The target was a thioesterase from Pseudomonadota, possibly a single domain of a larger protein. The site lay mainly on helices, where charged side chains mingled with small nonpolar patches, and extended onto neighbouring strands and a loop.

Target sequence: MAAEVFIQRFLVAPGDIDELGHVNNIVYLRYAQEMAIAHWRSRALPEMVDAYVWVVTRHEVDYRAQLELGDEVEVRTWVDEAPRGPSWIRFVEVYKAGADKPSAQIKSNWVLLDAQTRRMKRVPPEMAARFMIDQNAG

Starting nanobody: QVQLQESGGGLVQPGGSLRLSCAASGSTSSIYFMGWYRQAPGKQRELVAAIFISGNTFYADSVKGRFTISRDNAKNTVYLQMNSLKPEDTAVYYCTAFDERSLKDYWGQGTQVTVSS

This is the structural model for those sequences.
């Protein structure tokens, strides 16, 4: 089993740009959060979306290259091999289209909460499985 | 605290178009995104499109290039323009909104879209 890589493409918008003409460093975290939310909702059952919420506890970001207004970007995200209790590591890479190396690399720790009680919940194995690809499926 | 009302569903021929609307009311100031799910008979509900408060959008692969999500901030309304409709687009379409303050998802009652000859 390998983690599903979820990919989105878009153009850098004017609202993403700081006074120096480059994507603001905080905006990379917004991209990461939006990717995580979209990926979660693309794979989770509706019942899971209603029952659980994810909150982030840590971001680690490596800024490798600048992005500018109108750049086409490809953002890729996937989860770590397995959750650890209520925690699951997520990776996000932001590429300028056609680039061999990412402009930014982001590692985030997400924690699963019960949506109503807000208490931490261990990640159920059946939930985790939805974010994996069976490489041998035929 | 957030109420969602869908409209615009109906019966349409293959290749036709429909525009769905979802109006949000109530405590809407911290809605982080709104979007559309659909549920076809015998299938699981699936995310179709979403628009974040940033204006950034997401589309399921099955609808890319045919569906467009947009938002009218003045009306707190999200639209789903559905073009080049196919029979496999037949489903009940549900509006959803995520409120980042309460960390709750809200759902509309659904609107039926039927694509058939």
């Amino acid at each position: 089993m390998a983690a599903e890589v979820f990919i989105q493409r878009f153009l850098v918008a004017p609202g993403d740009i700081d006074e120096l003409g480059h994507v603001n460093n905080i905006v990379y975290l917004r991209y990461a959060q939006e990717m995580a939310i979209a990926h979660w909702r693309s794979r989770a059952l509706p019942e899971m979306v209603d029952a659980y919420v994810w909150v982030v506890t840590r971001h680690e970001v490596d800024y490798r290259a600048q992005l500018e207004l109108g750049d086409e970007v490809e953002v890729r995200t996937w989860v770590d091999e397995a959750p650890r209790g209520p925690s699951w590591i997520r990776f996000v890479e932001v590429y300028k289209a056609g680039a061999d190396k990412p402009s930014a690399q982001i590692k985030s720790n997400w924690v699963l909460l019960d949506a109503q009680t807000r208490r931490m919940k261990r990640v159920p194995p059946e939930m985790a499985a939805r974010f994996m690809i069976d490489q041998n499926a035929g | 605290q957030v109420q969602l009302q869908e409209s615009g569903g109906g019966l349409v021929q293959p290749g036709g178009s429909l525009r769905l609307s979802c109006a949000a009311s109530g405590s809407t100031s911290s809605i982080y995104f709104m979007g559309w799910y659909r549920q076809a008979p015998g299938k699981q509900r699936e995310l179709v499109a979403a628009i974040f408060i940033s204006g950034n959008t997401f589309y399921a692969d099955s609808v890319k290039g045919r569906f467009t999500i947009s938002r009218d901030n003045a009306k707190n309304t999200v639209y789903l323009q559905m073009n080049s409709l196919k029979p496999e687009d037949t489903a009940v379409y549900y509006c959803t909104a995520f409120d980042e303050r309460s960390l709750k998802d809200y759902w509309g009652q659904g609107t039926q879209v039927t694509v058939s000859s």

Residues are numbered sequentially along each chain, not by an antibody scheme. All structures and effects on binding described here were computed, so they are plausible estimates rather than measurements.

At the outset, the nanobody's Tyr32 and Phe33 in CDR1 rested against target Ile37. CDR2 placed Phe52, Ser54 and Asn56 around target Glu34, with Phe58 nearby. In CDR3, Leu103 leaned on target Val53, and Asp105 formed a salt bridge with target Arg41. Each round tested one mutation against the working design, the best one so far.

The first round, Phe98Asp in CDR3, was predicted to be severely damaging. The phenylalanine had only grazed target Arg41, yet with aspartate the nanobody could not be placed reliably. So faint a contact explained little; the ring may have supported the loop in a way that a short, charged group could not.

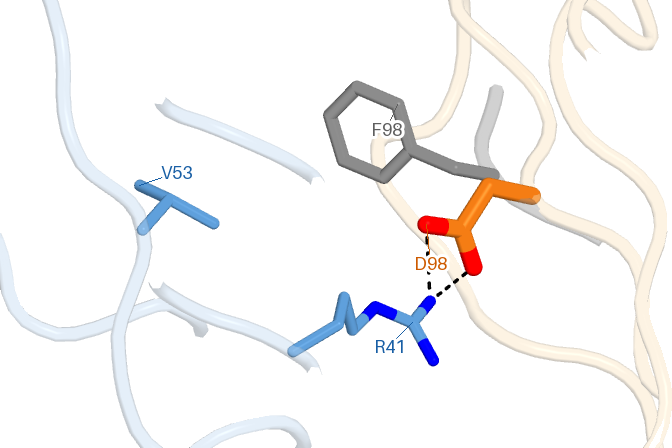
Phe98Asp near target Arg41 and Val53, with the old side chain gray, the new one orange and target residues blue. Here and below, any dashes link polar atoms that lie close in one sampled model; the discussion ignores those that don't recur across predictions.

Leu103Pro, also in CDR3, was expected to reduce affinity sharply. Leucine had lain against target Val53 and Arg118, whereas the variant had no dependable binding geometry. Proline probably shortened that nonpolar reach and constrained the loop's backbone.

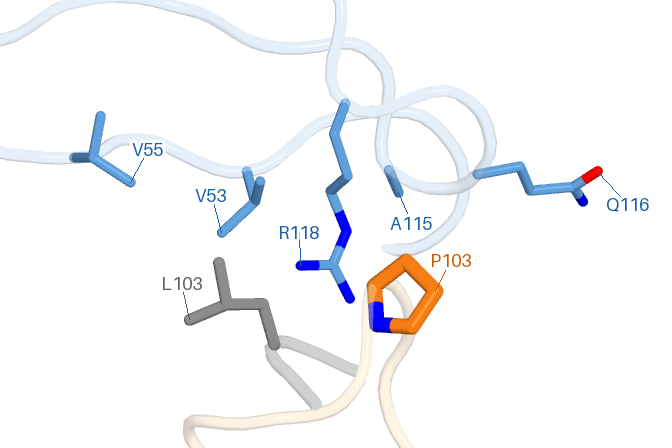
Leu103Pro, laid onto the earlier design's pose, near target Val53, Val55 and Arg118.

With Thr57Ser in CDR2, the modelled interface improved, and the mutation entered the working design. Both side chains merely brushed target Gln8, but the neighbouring Phe58 gained contact with target Glu34 and Met35. Removing a methyl group may have let this stretch settle closer, an indirect benefit.

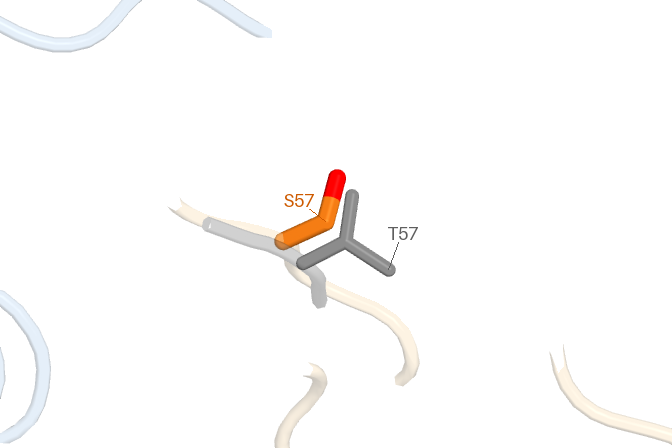
Thr57Ser, with no target residue close enough to be drawn.

Ser102Tyr in CDR3 was predicted to be neutral and was not adopted. Either residue made a backbone hydrogen bond to target Arg118, which presumably explained why a much larger side chain mattered so little.

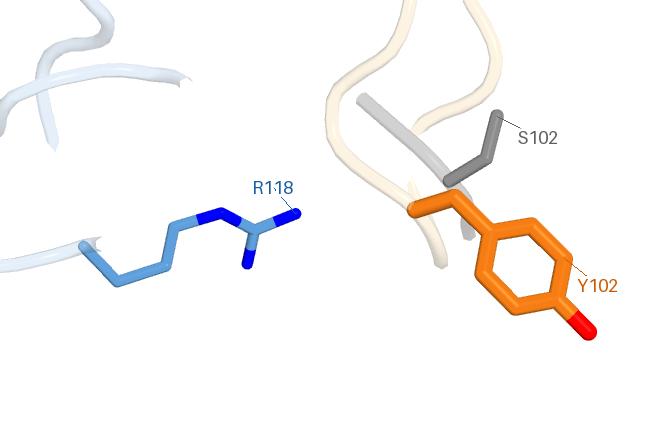
Ser102Tyr beside target Arg118.

Phe58Leu in CDR2 was far inferior by the score. The ring had spread across target Phe6, Gln8, Glu34, Met35 and Ala38, while leucine reached only Ala38. Being hydrophobic was apparently not enough to cover this broad patch.

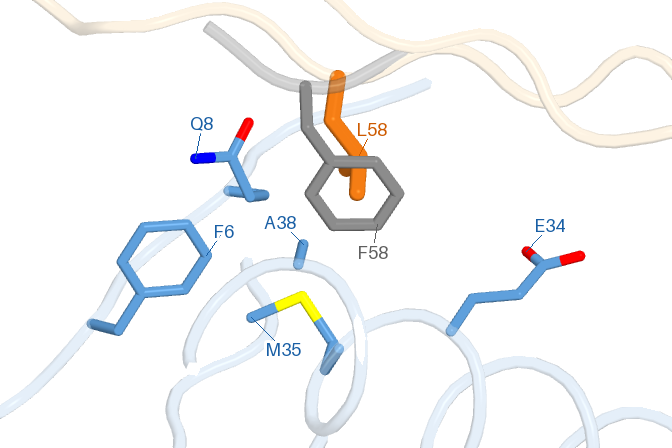
Phe58Leu among target Phe6, Gln8, Glu34, Met35 and Ala38.

Next came Tyr32Thr in CDR1, which was predicted to be deleterious. Tyrosine had covered target Ile37, but threonine kept no consistent contact with the target, probably because it was too short.

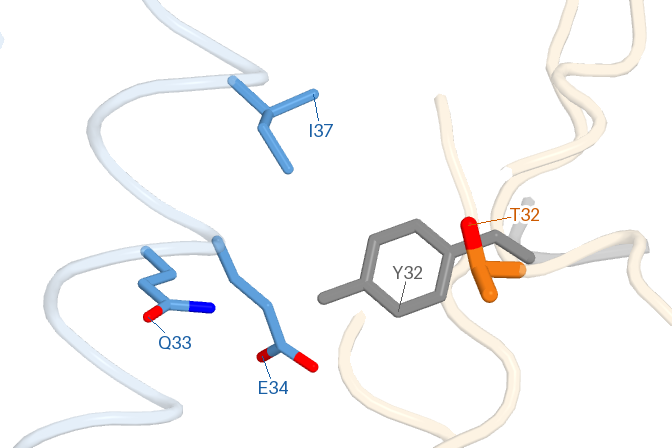
Tyr32Thr near target Gln33, Glu34 and Ile37.

The modelled interface deteriorated markedly with Ser54Asn in CDR2. Like serine, asparagine touched target Arg30 and hydrogen-bonded to Glu34. The losses lay elsewhere: the nanobody's Phe58 left target Glu34 and Met35, and its framework Arg45 left target Pro46. The larger side chain may have kept its local bond by shifting the whole binder.

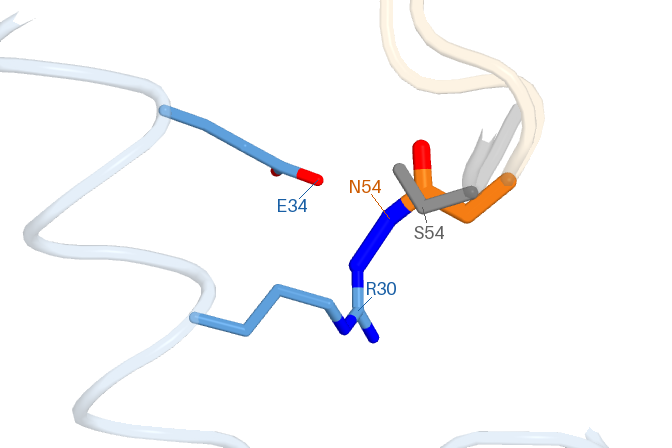
Ser54Asn beside target Arg30 and Glu34.

Phe52Asn in CDR2 was expected to reduce affinity greatly. The ring had sat against target Glu34 and Ile37, and without it no convincing arrangement emerged. A small polar amide was likely a poor cover for the isoleucine and the glutamate's carbon chain.

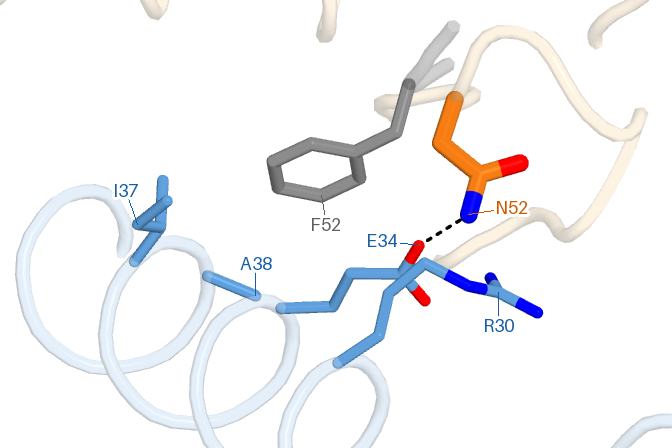
Phe52Asn near target Arg30, Glu34, Ile37 and Ala38.

Phe33Met in CDR1 was predicted to be advantageous and joined Ser57 in the working design. Methionine gave up target Ile37 but stayed against Arg41. Meanwhile, the nanobody's Phe52 reached target Ala38, Phe98 closed on Arg41, and Asp105 met Val49. A slimmer, flexible side chain seemingly let these other residues approach, outweighing its own lost contact.

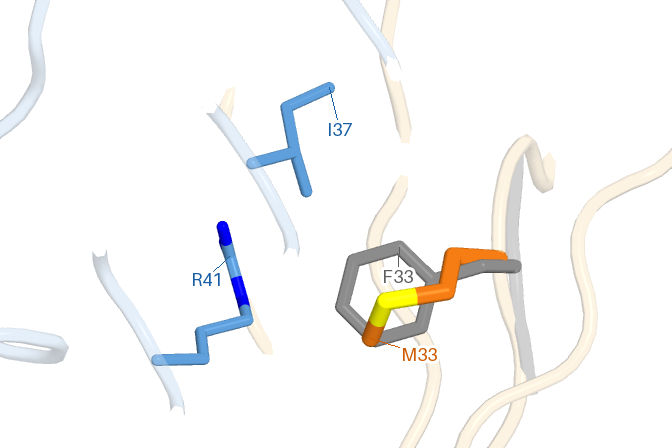
Phe33Met beside target Ile37 and Arg41.

In the following round, Phe58Arg was predicted to be highly deleterious. The ring's broad contact, from target Phe6 to Ala38, gave way to an uncertain placement of the nanobody. Although target Glu34 was nearby, a flexible, charged side chain appeared no better suited than leucine to replacing an aromatic face.

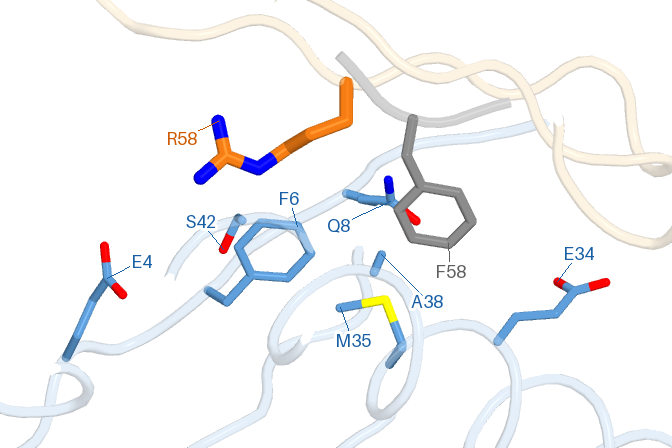
Phe58Arg near target Phe6, Gln8, Glu34, Met35 and Ala38.

With Phe52Leu, the modelled interface deteriorated badly. Leucine kept target Glu34 but lost Ile37 and Ala38. The nanobody's Asn56 and Phe58 also lost target Phe10 and Phe6, respectively, and its Asp105 came near the like-charged target Asp50. The ring had probably helped to orient the binder as well as fill space.

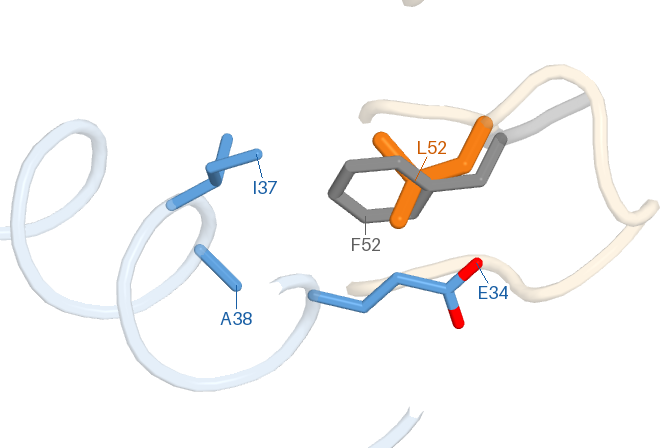
Phe52Leu beside target Glu34, Ile37 and Ala38.

Ser54Asp was far inferior by the score. Serine had touched target Arg30 and hydrogen-bonded to Glu34, while the variant found no trustworthy position. Repulsion from Glu34 may have outweighed any attraction to Arg30, and the earlier asparagine result suggested that size also counted.

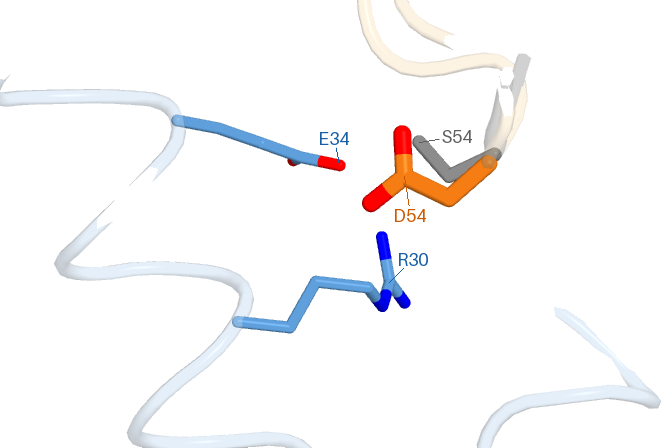
Ser54Asp, laid onto the earlier design's pose, near target Arg30 and Glu34.

Asn56Phe in CDR2 was expected to enhance affinity and was carried forward. Asparagine had touched target Phe10 and hydrogen-bonded to Glu34; phenylalanine gave up that bond but lay across Gln8, Phe10, Glu34 and Ala38. Elsewhere, the nanobody's Arg45 gained a salt bridge with target Asp50, and Phe58 met target Arg41. Its framework Leu47 left target Arg41 and Ser42, and Phe52 left Ala38. On balance, wider packing and the new ion pair seemed to be worth more than what was lost.

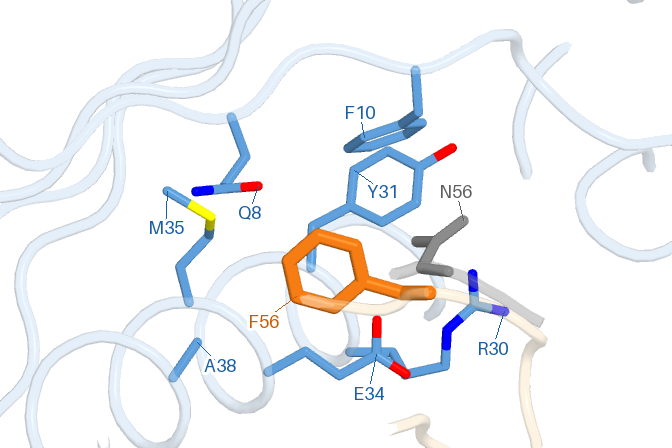
Asn56Phe among target Gln8, Phe10, Glu34 and Ala38.

Phe52Tyr was predicted to be strongly damaging. Tyrosine kept target Ile37, lost Glu34, and both touched Ala38 and hydrogen-bonded to its backbone. The nanobody's Phe58 traded target Arg41 for Phe6, while Phe98 gained Arg41. These contacts did not clearly explain so large a drop, though accommodating the hydroxyl may have displaced the ring.

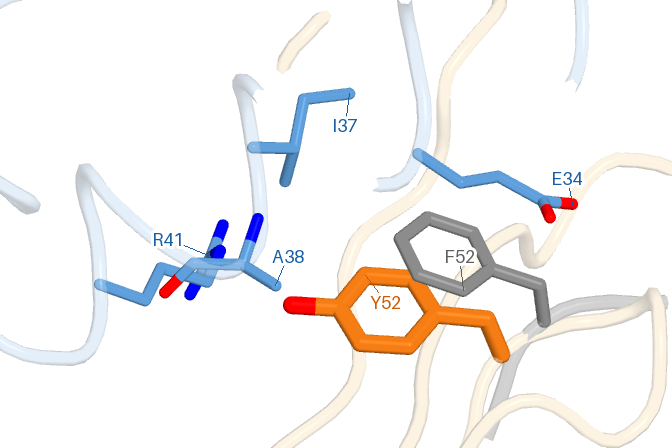
Phe52Tyr near target Glu34, Ile37, Ala38 and Arg41.

Phe56Pro was expected to reduce affinity substantially. Proline touched only target Glu34, abandoning Gln8, Phe10 and Ala38, and the salt bridge from nanobody Arg45 to target Asp50 disappeared. Leu47 of the nanobody regained its earlier contacts and Phe58 reached target Gln8, but these apparently could not replace the ring.

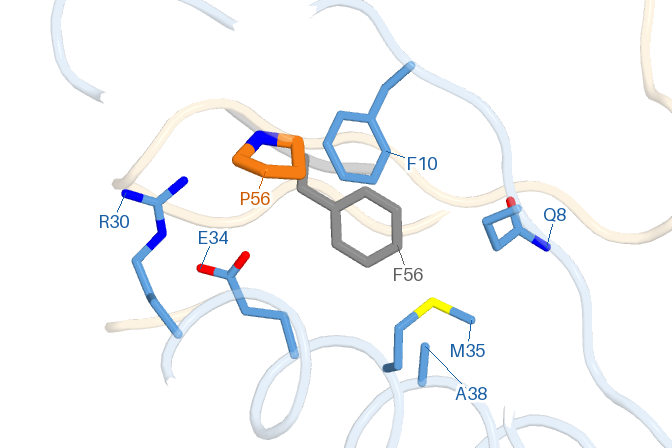
Phe56Pro near target Gln8, Phe10, Glu34 and Ala38.

Phe56Val was much inferior by the score. Valine held target Phe10 and Glu34 but missed Gln8 and Ala38. The shifts seen with proline recurred, including the broken salt bridge, and the nanobody's Phe58 also left target Arg41. This pointed to inadequate side-chain reach, rather than proline's rigidity alone, as the shared problem.

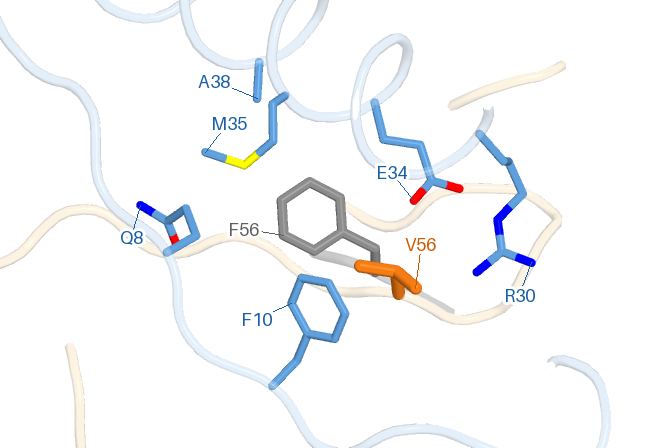
Phe56Val near target Gln8, Phe10, Glu34 and Ala38.

Phe98Met was predicted to be tolerated, with no real gain, so phenylalanine stayed. The ring had skimmed target Arg41, and methionine lightly touched both Arg41 and Ile37. Taken with the aspartate result, this suggested a need for nonpolar bulk rather than a ring in particular.

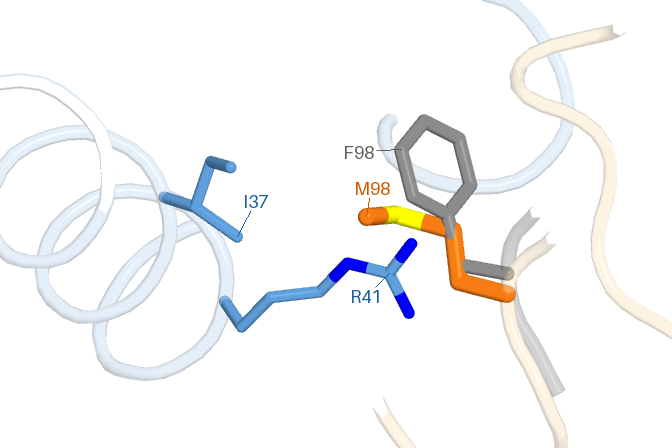
Phe98Met beside target Ile37 and Arg41.

The best design overall combined Thr57Ser, Phe33Met and Asn56Phe. It was far superior to the start by the score, and its interface was predicted with confidence.

Final nanobody: QVQLQESGGGLVQPGGSLRLSCAASGSTSSIYMMGWYRQAPGKQRELVAAIFISGFSFYADSVKGRFTISRDNAKNTVYLQMNSLKPEDTAVYYCTAFDERSLKDYWGQGTQVTVSS

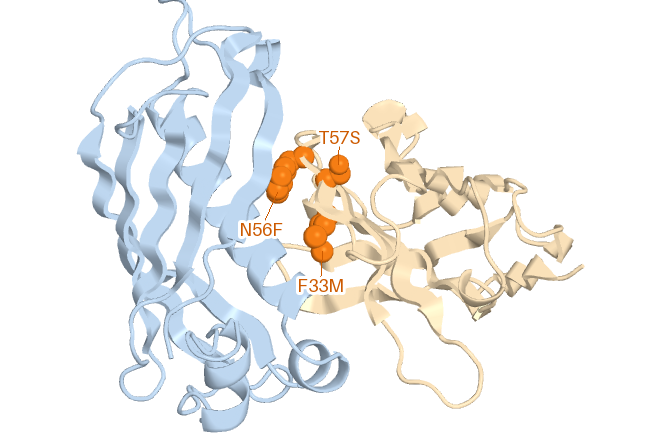
The whole final complex, with the target pale blue, the nanobody pale orange and the side chains that differ from the start as orange spheres.

For this target, the predictions favored aromatic cover over the helix bearing Glu34, Ile37 and Ala38. In the binder, that meant tyrosine at 32 against target Ile37 and phenylalanines at 52, 56 and 58, with the ring at 56 extending to target Gln8 and Phe10. They favored a small serine at 54 bonding to target Glu34, another serine at 57, and a flexible methionine at 33 against target Arg41. In CDR3, leucine suited 103 and a bulky nonpolar residue suited 98, while 102, which bonded through its backbone, accepted serine or tyrosine. Salt bridges from binder Asp105 to target Arg41 and binder Arg45 to target Asp50 completed the modelled interface, along with a hydrogen bond from binder Gln44 to target Glu47, though none was tested directly.

The predictions argued against smaller side chains at binder positions 32, 52, 56 and 58, an added hydroxyl at 52, anything larger than serine among the residues tried at 54, aspartate at 98, arginine at 58, and proline at 103.